Design review: a minibinder against L-threonylcarbamoyladenylate synthase

A lone tryptophan, set in a loop just ahead of a proline and a glycine, stands out in this site on L-threonylcarbamoyladenylate synthase from a candidate division Zixibacteria bacterium. Around it lie a charged helix, further loops and several strands. All structures and binding outcomes described here are computed, not measured.

Target sequence, possibly a single domain: MYKITLNSSPGIMQQAVDASLNILEEGGIIVAPTETAYGLLVNARDQEAMRRLFEFKQRPLDKPTAVFIESEDQLKDYGVELEEKQFSRIGRFWPGPVTFVLKSSIENWPGVVSADGKIGFRCSSHPFIKSLIGGFKVPISATSANISGKMPASIADIESNFAGKIELFIIDPVLNFNSPPSTVVELVDDDVKILRKGAVDSKLIKEIFAYG

Starting binder, 71 residues: SEDLRLALRNPAFRRYRAEQLRRLRTASRRRRPEILADLAFLIRWFAAQARGSTWEQSYASGDGDDGDARR

This is the structural model for those sequences.
């Protein structure tokens, strides 16, 4: 497993992004940092890559995965129709550790579109993810970097779990392994439902979508 | 089977199935079980995607997103 450790050098960031783009374009899987935890990243349009990800993780085959996007401005490109105030309210949390589950007109996107026609979207604040998404022309799907539900507590845990199975590991040496997960929010018209408590306080989310 | 019927609705599955069937035509006896196992998994994958689950169902069961603590 090849490793690249991030630092303040723009050259190291560019090397990490370029290596990641090459692997993702070929249907590979990478381990990479986000603002909450390490994730397993794949090309969401590559059905063999998605299938291998689910198989490797032993993920329930019918469970949808979230996709990374650059900003709320891209939501319309993914078939999301909301009032402009709702796009603005979403943008108050992005980039940041909130996953929004939204109705989409896109059909037939295995592993991404849920049974009731919704997609989970994330706009990460982590500099590596931002640079990667900006350079990759197809959507990237991500799941947490765990096996059998056990989250890693260290870089060594990730190495132990994924060595010989994953081609590239992007390391952020300052990532806190105890950070809470993203808050998962389902939005249908004006109705907000918190599906998972996380890094952003649920009360704040509900207040913004009621009054903001 | 019901799984096969569901999987056949997806054009990508039909393409992958055709490739596996081509591989079976030329496969040695030693390789046939692997190709059949790959095909069986492919059927389950696309059938599961056709059935799907909702995001709410994924969290209500306590499975969470990819190893979150159960609710």
């Amino acid at each position: 497993m090849y490793k690249i450790t991030l630092n303040s050098s723009p050259g190291i960031m560019q090397q990490a992004v370029d290596a990641s783009l090459n692997i993702l374009e070929e249907g590979g899987i990478i381990v990479a940092p986000t603002e909450t935890a390490y994730g397993l990243l794949v090309n969401a349009r590559d059905q063999e890559a998605m299938r291998r990800l689910f198989e490797f993780k032993q993920r329930p085959l019918d469970k949808p995965t979230a996709v990374f996007i650059e900003s709320e401005d891209q939501l319309k490109d993914y078939g999301v129709e909301l009032e402009e105030k709702q796009f603005s309210r979403i943008g108050r949390f992005w980039p940041g550790p909130v996953t929004f589950v939204l109705k989409s007109s896109i059909e037939n996107w295995p592993g991404v579109v849920s049974a009731d026609g919704k997609i989970g979207f994330r706009c990460s604040s982590h500099p590596f993810i931002k640079s990667l998404i900006g350079g990759f022309k197809v959507p990237i799907s991500a799941t947490s970097a765990n096996i059998s539900g056990k989250m890693p507590a260290s870089i060594a845990d990730i190495e132990s779990n994924f060595a010989g199975k994953i081609e590239l590991f992007i390391i952020d040496p300052v990532l806190n392994f105890n950070s809470p997960p993203s808050t998962v929010v389902e939005l249908v018209d004006d109705d907000v439902k918190i599906l998972r408590k996380g890094a952003v306080d649920s009360k704040l989310i509900k207040e913004i979508f009621a009054y903001g | 089977s019901e799984d096969l019927r569901l999987a056949l609705r997806n054009p990508a599955f039909r393409r992958y199935r055709a490739e596996q069937l081509r591989r079976l035509r030329t496969a040695s006896r030693r390789r046939r079980p692997e190709i059949l196992a790959d095909l069986a998994f492919l059927i389950r994958w696309f059938a599961a995607q056709a059935r799907g689950s909702t995001w709410e169902q994924s969290y209500a069961s306590g499975d969470g997103d990819d190893g979150d603590a159960r609710r």

Each variant modifies the best design so far, called the incumbent, and is compared with it. Substituted positions always belong to the binder.

Variant 1. Following W to Q at position 45 and G to D at position 64, the binder is predicted to bind more weakly. Its W45, in helix 3, originally rests against target R51, F54 and L61, while the backbone of loop residue G64 hydrogen-bonds to target K63. The variant has no reliable placement. Either the lost ring or a less flexible loop could be responsible.

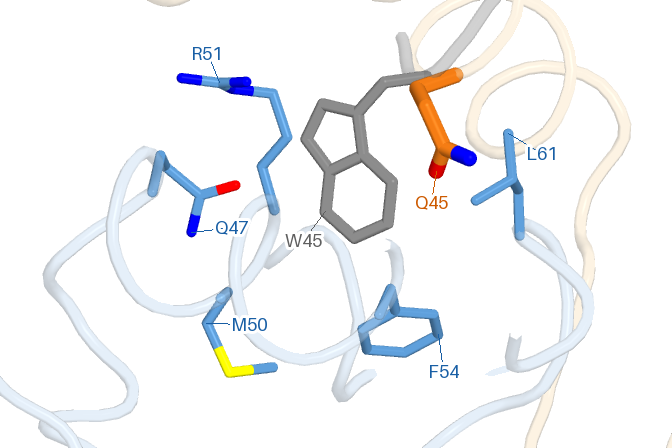
W to Q at position 45, overlaid on the earlier pose near target R51, F54 and L61, with the old side chain gray, the new one orange and target residues blue. Throughout, dashed lines are the polar contacts of just the one model drawn; only those that persist from model to model count as bonds in the text.

Variant 2. With Y to R at position 59, the binder is predicted to keep its affinity. The tyrosine, in helix 4, lies against target V184, L195 and R196. Arginine retains the last two and hydrogen-bonds to the L195 backbone, but brings its positive charge near R196. The pose shifts, and gains and losses appear to cancel. Tyrosine stays.

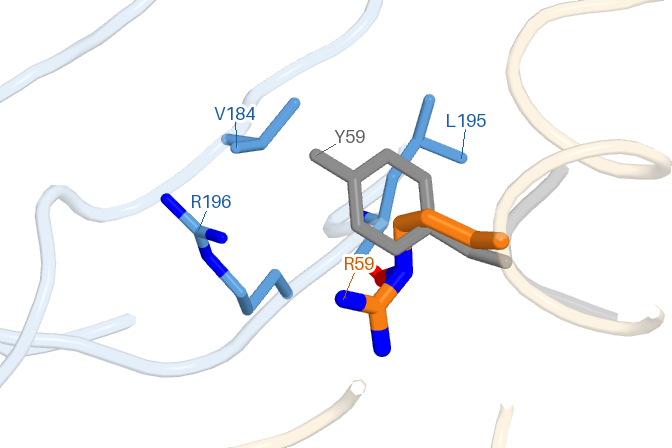
Y to R at position 59, with target V184, L195 and R196.

Variant 3. With Q to Y at position 20 in place, predicted binding rises. The glutamine in helix 2 has no consistent partner, whereas tyrosine leans on target E48 and hydrogen-bonds to both E48 and R51. Its long, hydroxyl-tipped side chain probably bridges a gap to the target's charged helix. This variant becomes the incumbent.

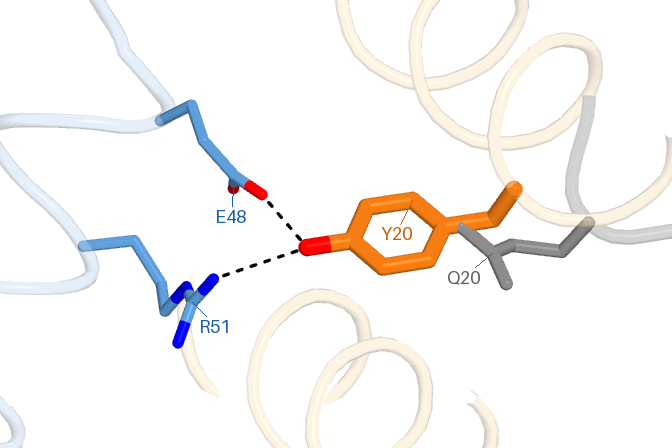
Q to Y at position 20, with target E48 and R51.

Variant 4. After W to S at position 55 and Y to Q at position 59, predicted binding is far worse than the incumbent's. In helix 4, W55 fills a pocket formed by target P64, T65, A66, V101 and G120, and Y59 covers target V184, L195 and R196. With both rings gone, no dependable pose emerges. Since position 59 tolerates arginine, the emptied pocket is the likelier cause, though the pair leaves this unproven.

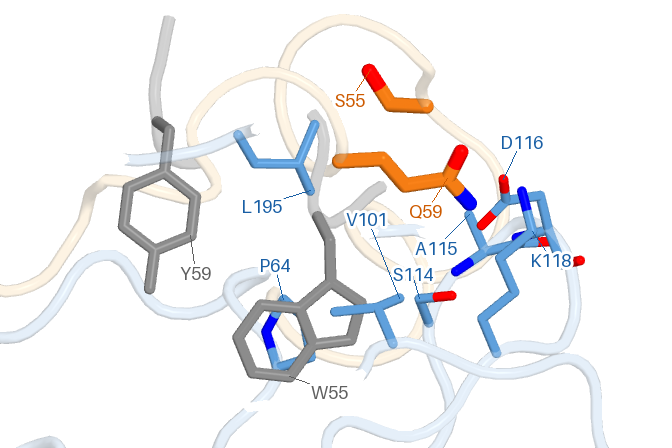
W to S at position 55 and Y to Q at position 59, overlaid on the earlier pose with target P64, V101, K118 and L195.

Variant 5. Set against the incumbent, the variant with E to R at position 34 is predicted to be an equivalent binder. The glutamate in helix 3 makes no lasting contact, while arginine forms a salt bridge with target E48. However, the pose moves: binder Y16 trades target Q47 for P110, and binder N10 loses its hydrogen bond to target N108. These changes may offset the bridge, and the incumbent stands.

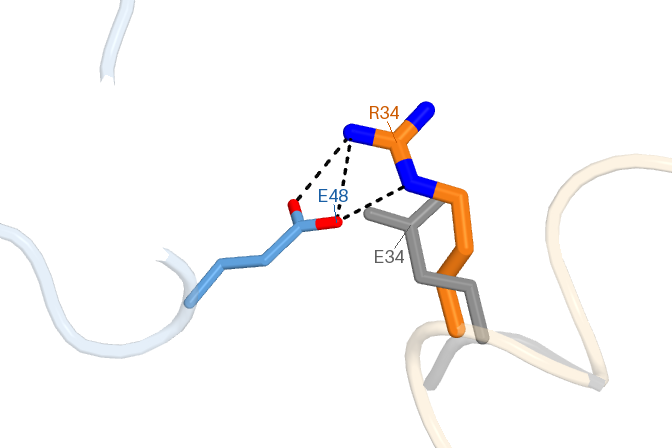
E to R at position 34 beside target E48, with the old binder overlaid on the new pose.

Variant 6. Following W to Y at position 55, the binder is expected to bind more weakly. Tyrosine still meets target P64, V101 and G120 and adds hydrogen bonds to the backbone of target T65, V112 and G120, but stops packing against T65 and A66 as the pose shifts. The pocket seems to value tryptophan's broad ring above extra polar bonds.

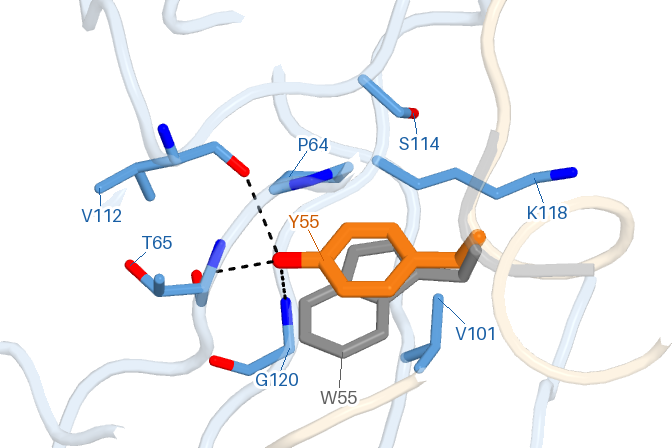
W to Y at position 55, with target P64, T65, V101, V112 and G120.

Variant 7. The variant with R to Q at position 23 and D to Q at position 38 loses much of its predicted affinity. Binder R23, in helix 2, has no regular target partner, and D38, in helix 3, sits near the like charge of target E55. Removing that repulsion might seem helpful, yet the variant finds no reliable pose. The contacts do not explain the loss.

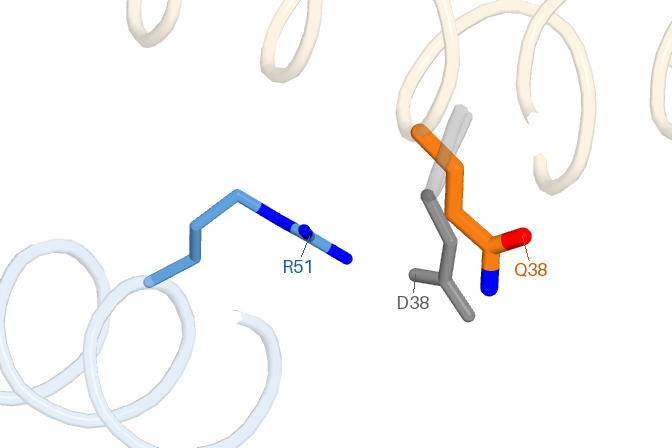
D to Q at position 38, with target R51.

Variant 8. With Y to H at position 16 in place, predicted binding falls. This helix 2 tyrosine lies on target Q47 and E48 and hydrogen-bonds to the Q47 backbone. Histidine only grazes E48, and neighbouring binder Y20 also loses its hold on that residue. The shorter ring probably cannot span the distance.

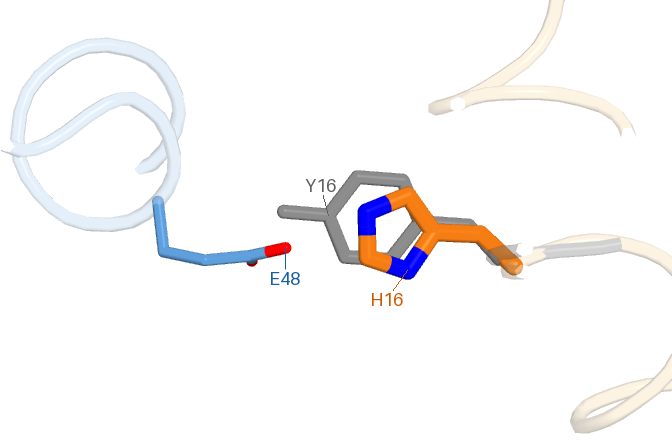
Y to H at position 16 beside target E48, with the old binder overlaid on the new pose.

Variant 9. After Y to F at position 20 and Y to L at position 59, computed binding is worse than the incumbent's. Leucine preserves the contacts with target V184, L195 and R196. Phenylalanine, lacking a hydroxyl, gives up the hydrogen bonds to target E48 and R51 and makes no stable contact. That points toward position 20, although leucine is not tested alone.

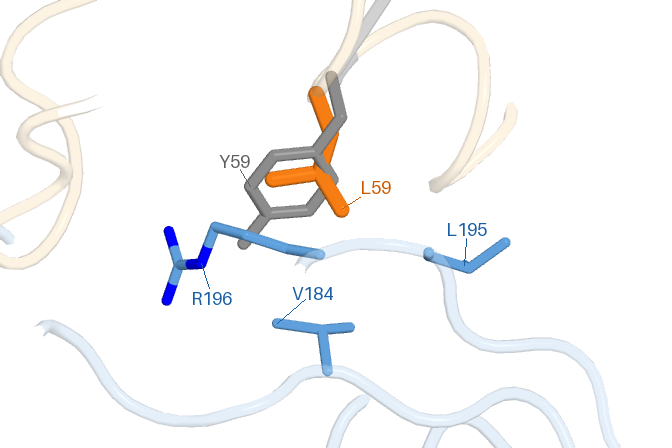
Y to L at position 59, with target V184, L195 and R196.

Variant 10. The variant with A to F at position 48 and D to F at position 68 is predicted to be a far weaker binder than the incumbent. In helix 3, alanine touches target L61 and D62, and phenylalanine extends to F54, K63, P64, P110 and G111 as well. In the binder's tail, F68 adds target M151 to the existing P181 contact. Meanwhile, binder Y16 and Y20 lose hydrogen bonds to target Q47 and E48. The added bulk may disturb a close fit, but neither substitution is isolated.

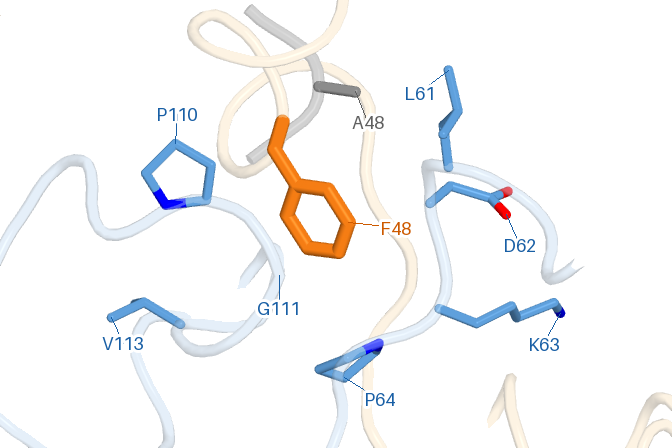
A to F at position 48 among target L61, D62, P64 and P110, with the old binder overlaid on the new pose.

Variant 11. Following D to T at position 38 and A to P at position 69, the binder is predicted to bind more strongly. Threonine removes the negative charge near target E55, nestles against target Q47 and E48, and hydrogen-bonds to R51. In the tail, proline just brushes target M151, where alanine has no partner. The pose shifts, bringing binder Y16 onto target P110 and costing Y20 its bond to target E48. A compact polar group at 38 is a plausible reason for the gain, though credit belongs to the pair. Both enter the incumbent.

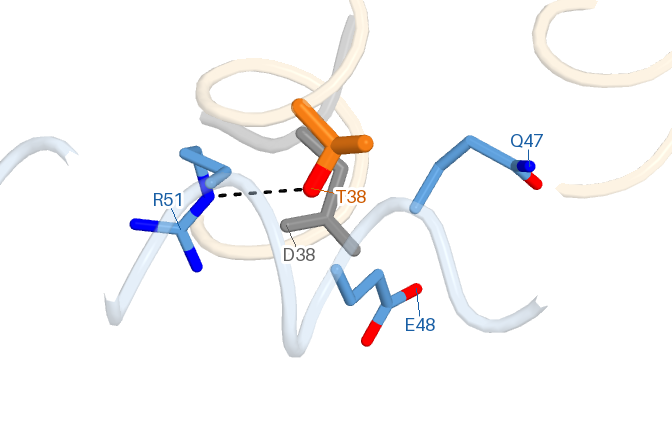
D to T at position 38 with target Q47, E48 and R51, the old binder overlaid on the new pose.

Variant 12. The variant with E to R at position 34 and S to R at position 61 gains predicted affinity. In the current pose, binder E34 forms salt bridges with target R51 and R52 but lies near the like charge of E48. Arginine instead packs and pairs with E48. In helix 4, R61 bridges to target D62, where serine makes no regular contact. Arginine at 34 alone is neutral in variant 5, which hints at a role for R61, but the background has since changed. Both are carried forward.

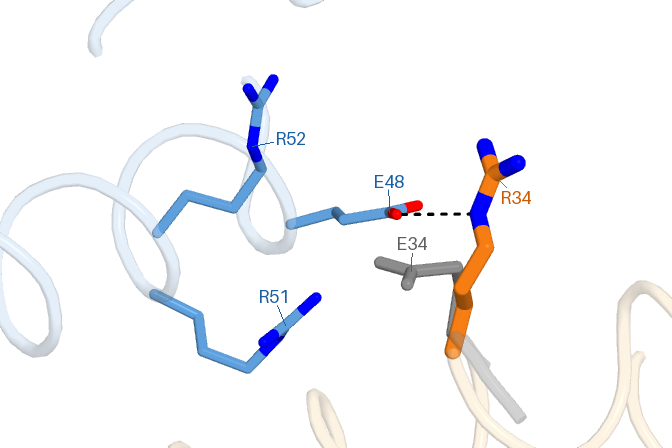
E to R at position 34, with target E48, R51 and R52.

Variant 13. With S to P at position 53 and Y to W at position 59 in place, modelled binding falls. Serine, in the loop before helix 4, hydrogen-bonds to target D62 and pairs backbone to backbone with target A115. Proline has neither a hydroxyl nor a backbone NH, and loses both bonds. Tryptophan keeps target V184 and R196 but lets go of K63 and L195. Either loss could matter.

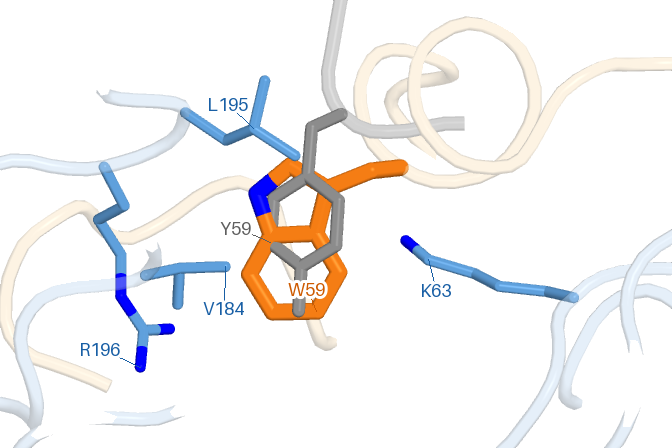
Y to W at position 59, with target K63, V184, L195 and R196.

Variant 14. After W to Y at position 45, predicted binding is worse than the incumbent's. Tryptophan now spans target F54, L61, P64, P110 and G111. Tyrosine keeps the last two, touches target W109 and hydrogen-bonds to the backbone of W109 and V113, but abandons F54, L61 and P64. As at position 55, new hydrogen bonds apparently cannot repay lost nonpolar packing.

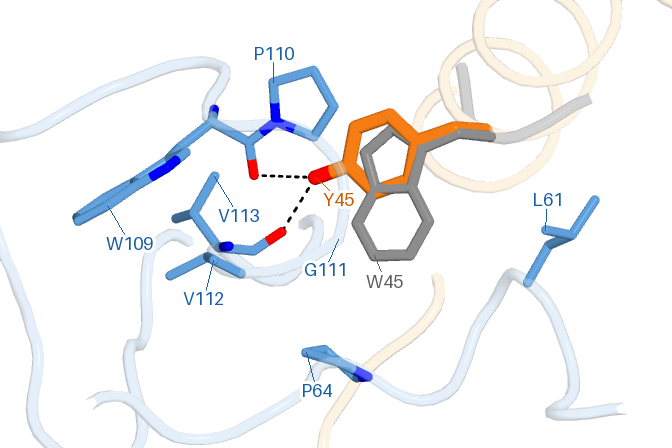
W to Y at position 45, with target L61, P64, W109, P110 and V113.

Variant 15. Against the incumbent, the variant with R to K at position 31 and F to M at position 41 is a weaker predicted binder. Both positions lie in helix 3, and neither residue at 31 holds a steady contact. Phenylalanine covers target M50, R51, F54 and L61, whereas methionine reaches only R51 and L61. The salt bridge from binder R34 to target E48 also disappears. The missing ring is the more likely cause.

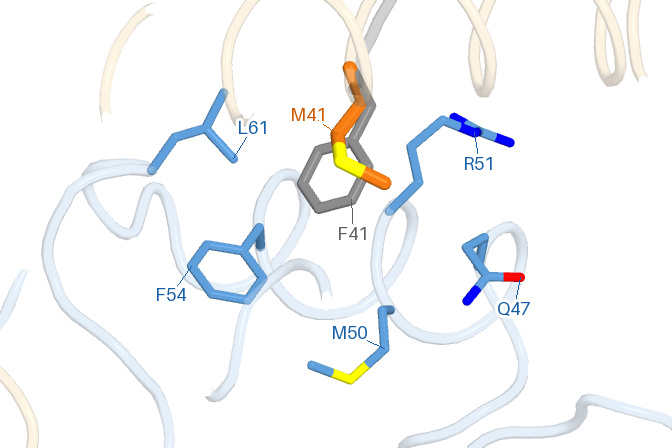
F to M at position 41, with target M50, R51, F54 and L61.

Variant 16. Following R to Y at position 34 and F to S at position 41, the binder is predicted to bind far more weakly. Tyrosine forfeits the salt bridge and only skims target E48 and R51. Serine keeps just R51 of phenylalanine's four partners, and binder W45 slips off target F54 and L61. This suggests that F41 and W45 work together, although the lost charge may contribute.

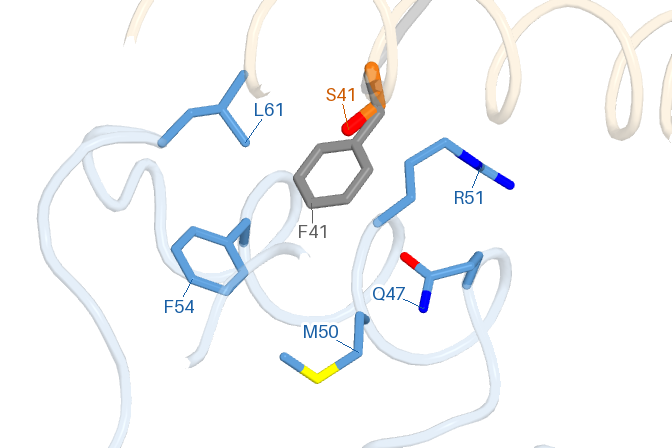
F to S at position 41, with target M50, R51, F54 and L61.

Variant 17. The variant with A to M at position 12 and D to H at position 65 keeps its predicted affinity. In helix 2, methionine touches target N108 just as alanine does. In the tail, histidine replaces aspartate's salt bridges to target R59 and K63 with packing against target P60, K63 and S148. Those bridges may be replaceable, unless the two substitutions offset each other. Neither is kept.

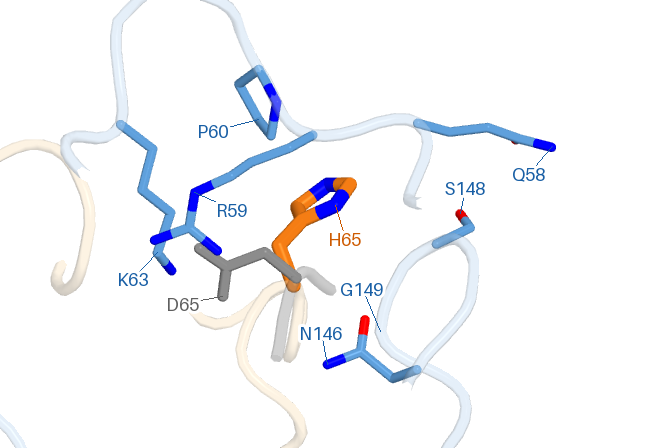
D to H at position 65, with target R59, P60, K63 and S148.

Variant 18. With A to S at position 48 in place, predicted binding stays level. Alanine rests on target D62, while serine makes only glancing contact with target L61 and D62. A similarly small side chain seems to fit without adding anything, so alanine remains.

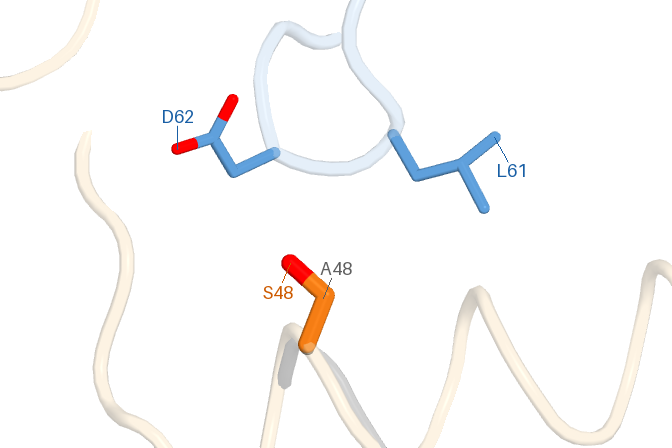
A to S at position 48, with target L61 and D62.

The best design overall is variant 12, which has a confidently modelled interface and is predicted to bind far better than the starting binder. It carries Q to Y at position 20, E to R at position 34, D to T at position 38, S to R at position 61 and A to P at position 69.

Final binder: SEDLRLALRNPAFRRYRAEYLRRLRTASRRRRPRILATLAFLIRWFAAQARGSTWEQSYARGDGDDGDPRR

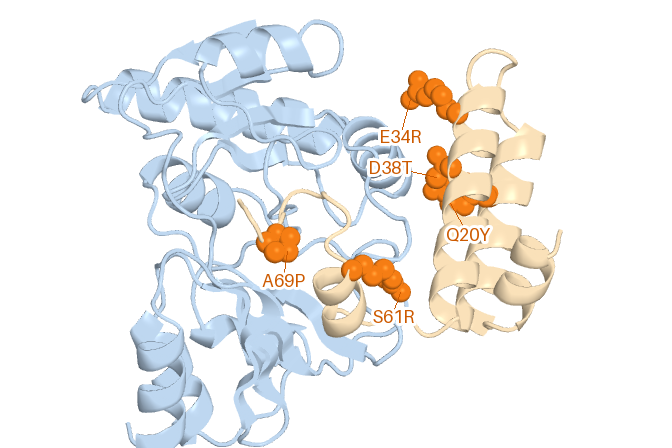
The final complex, with the target pale blue, the binder pale orange and side chains that differ from the start as orange spheres.

The predictions favor a binder anchored by large aromatic side chains: W55 in the target pocket around P64, A66 and V101, and W45 with F41 over target F54 and L61. Along the target helix bearing Q47, E48 and R51, they favor tyrosines at binder positions 16 and 20 and, with less certain individual credit, a compact threonine at 38. Arginines at 34 and 61, facing target E48 and D62, are favored as a pair. Position 48 appears to suit a small residue, and 53 one that preserves its hydrogen bonds, while 59 accepts arginine as well as tyrosine. The predictions argue against shrinking the aromatic anchors, trading their packing for hydrogen bonds, or adding bulk merely to touch more of the target.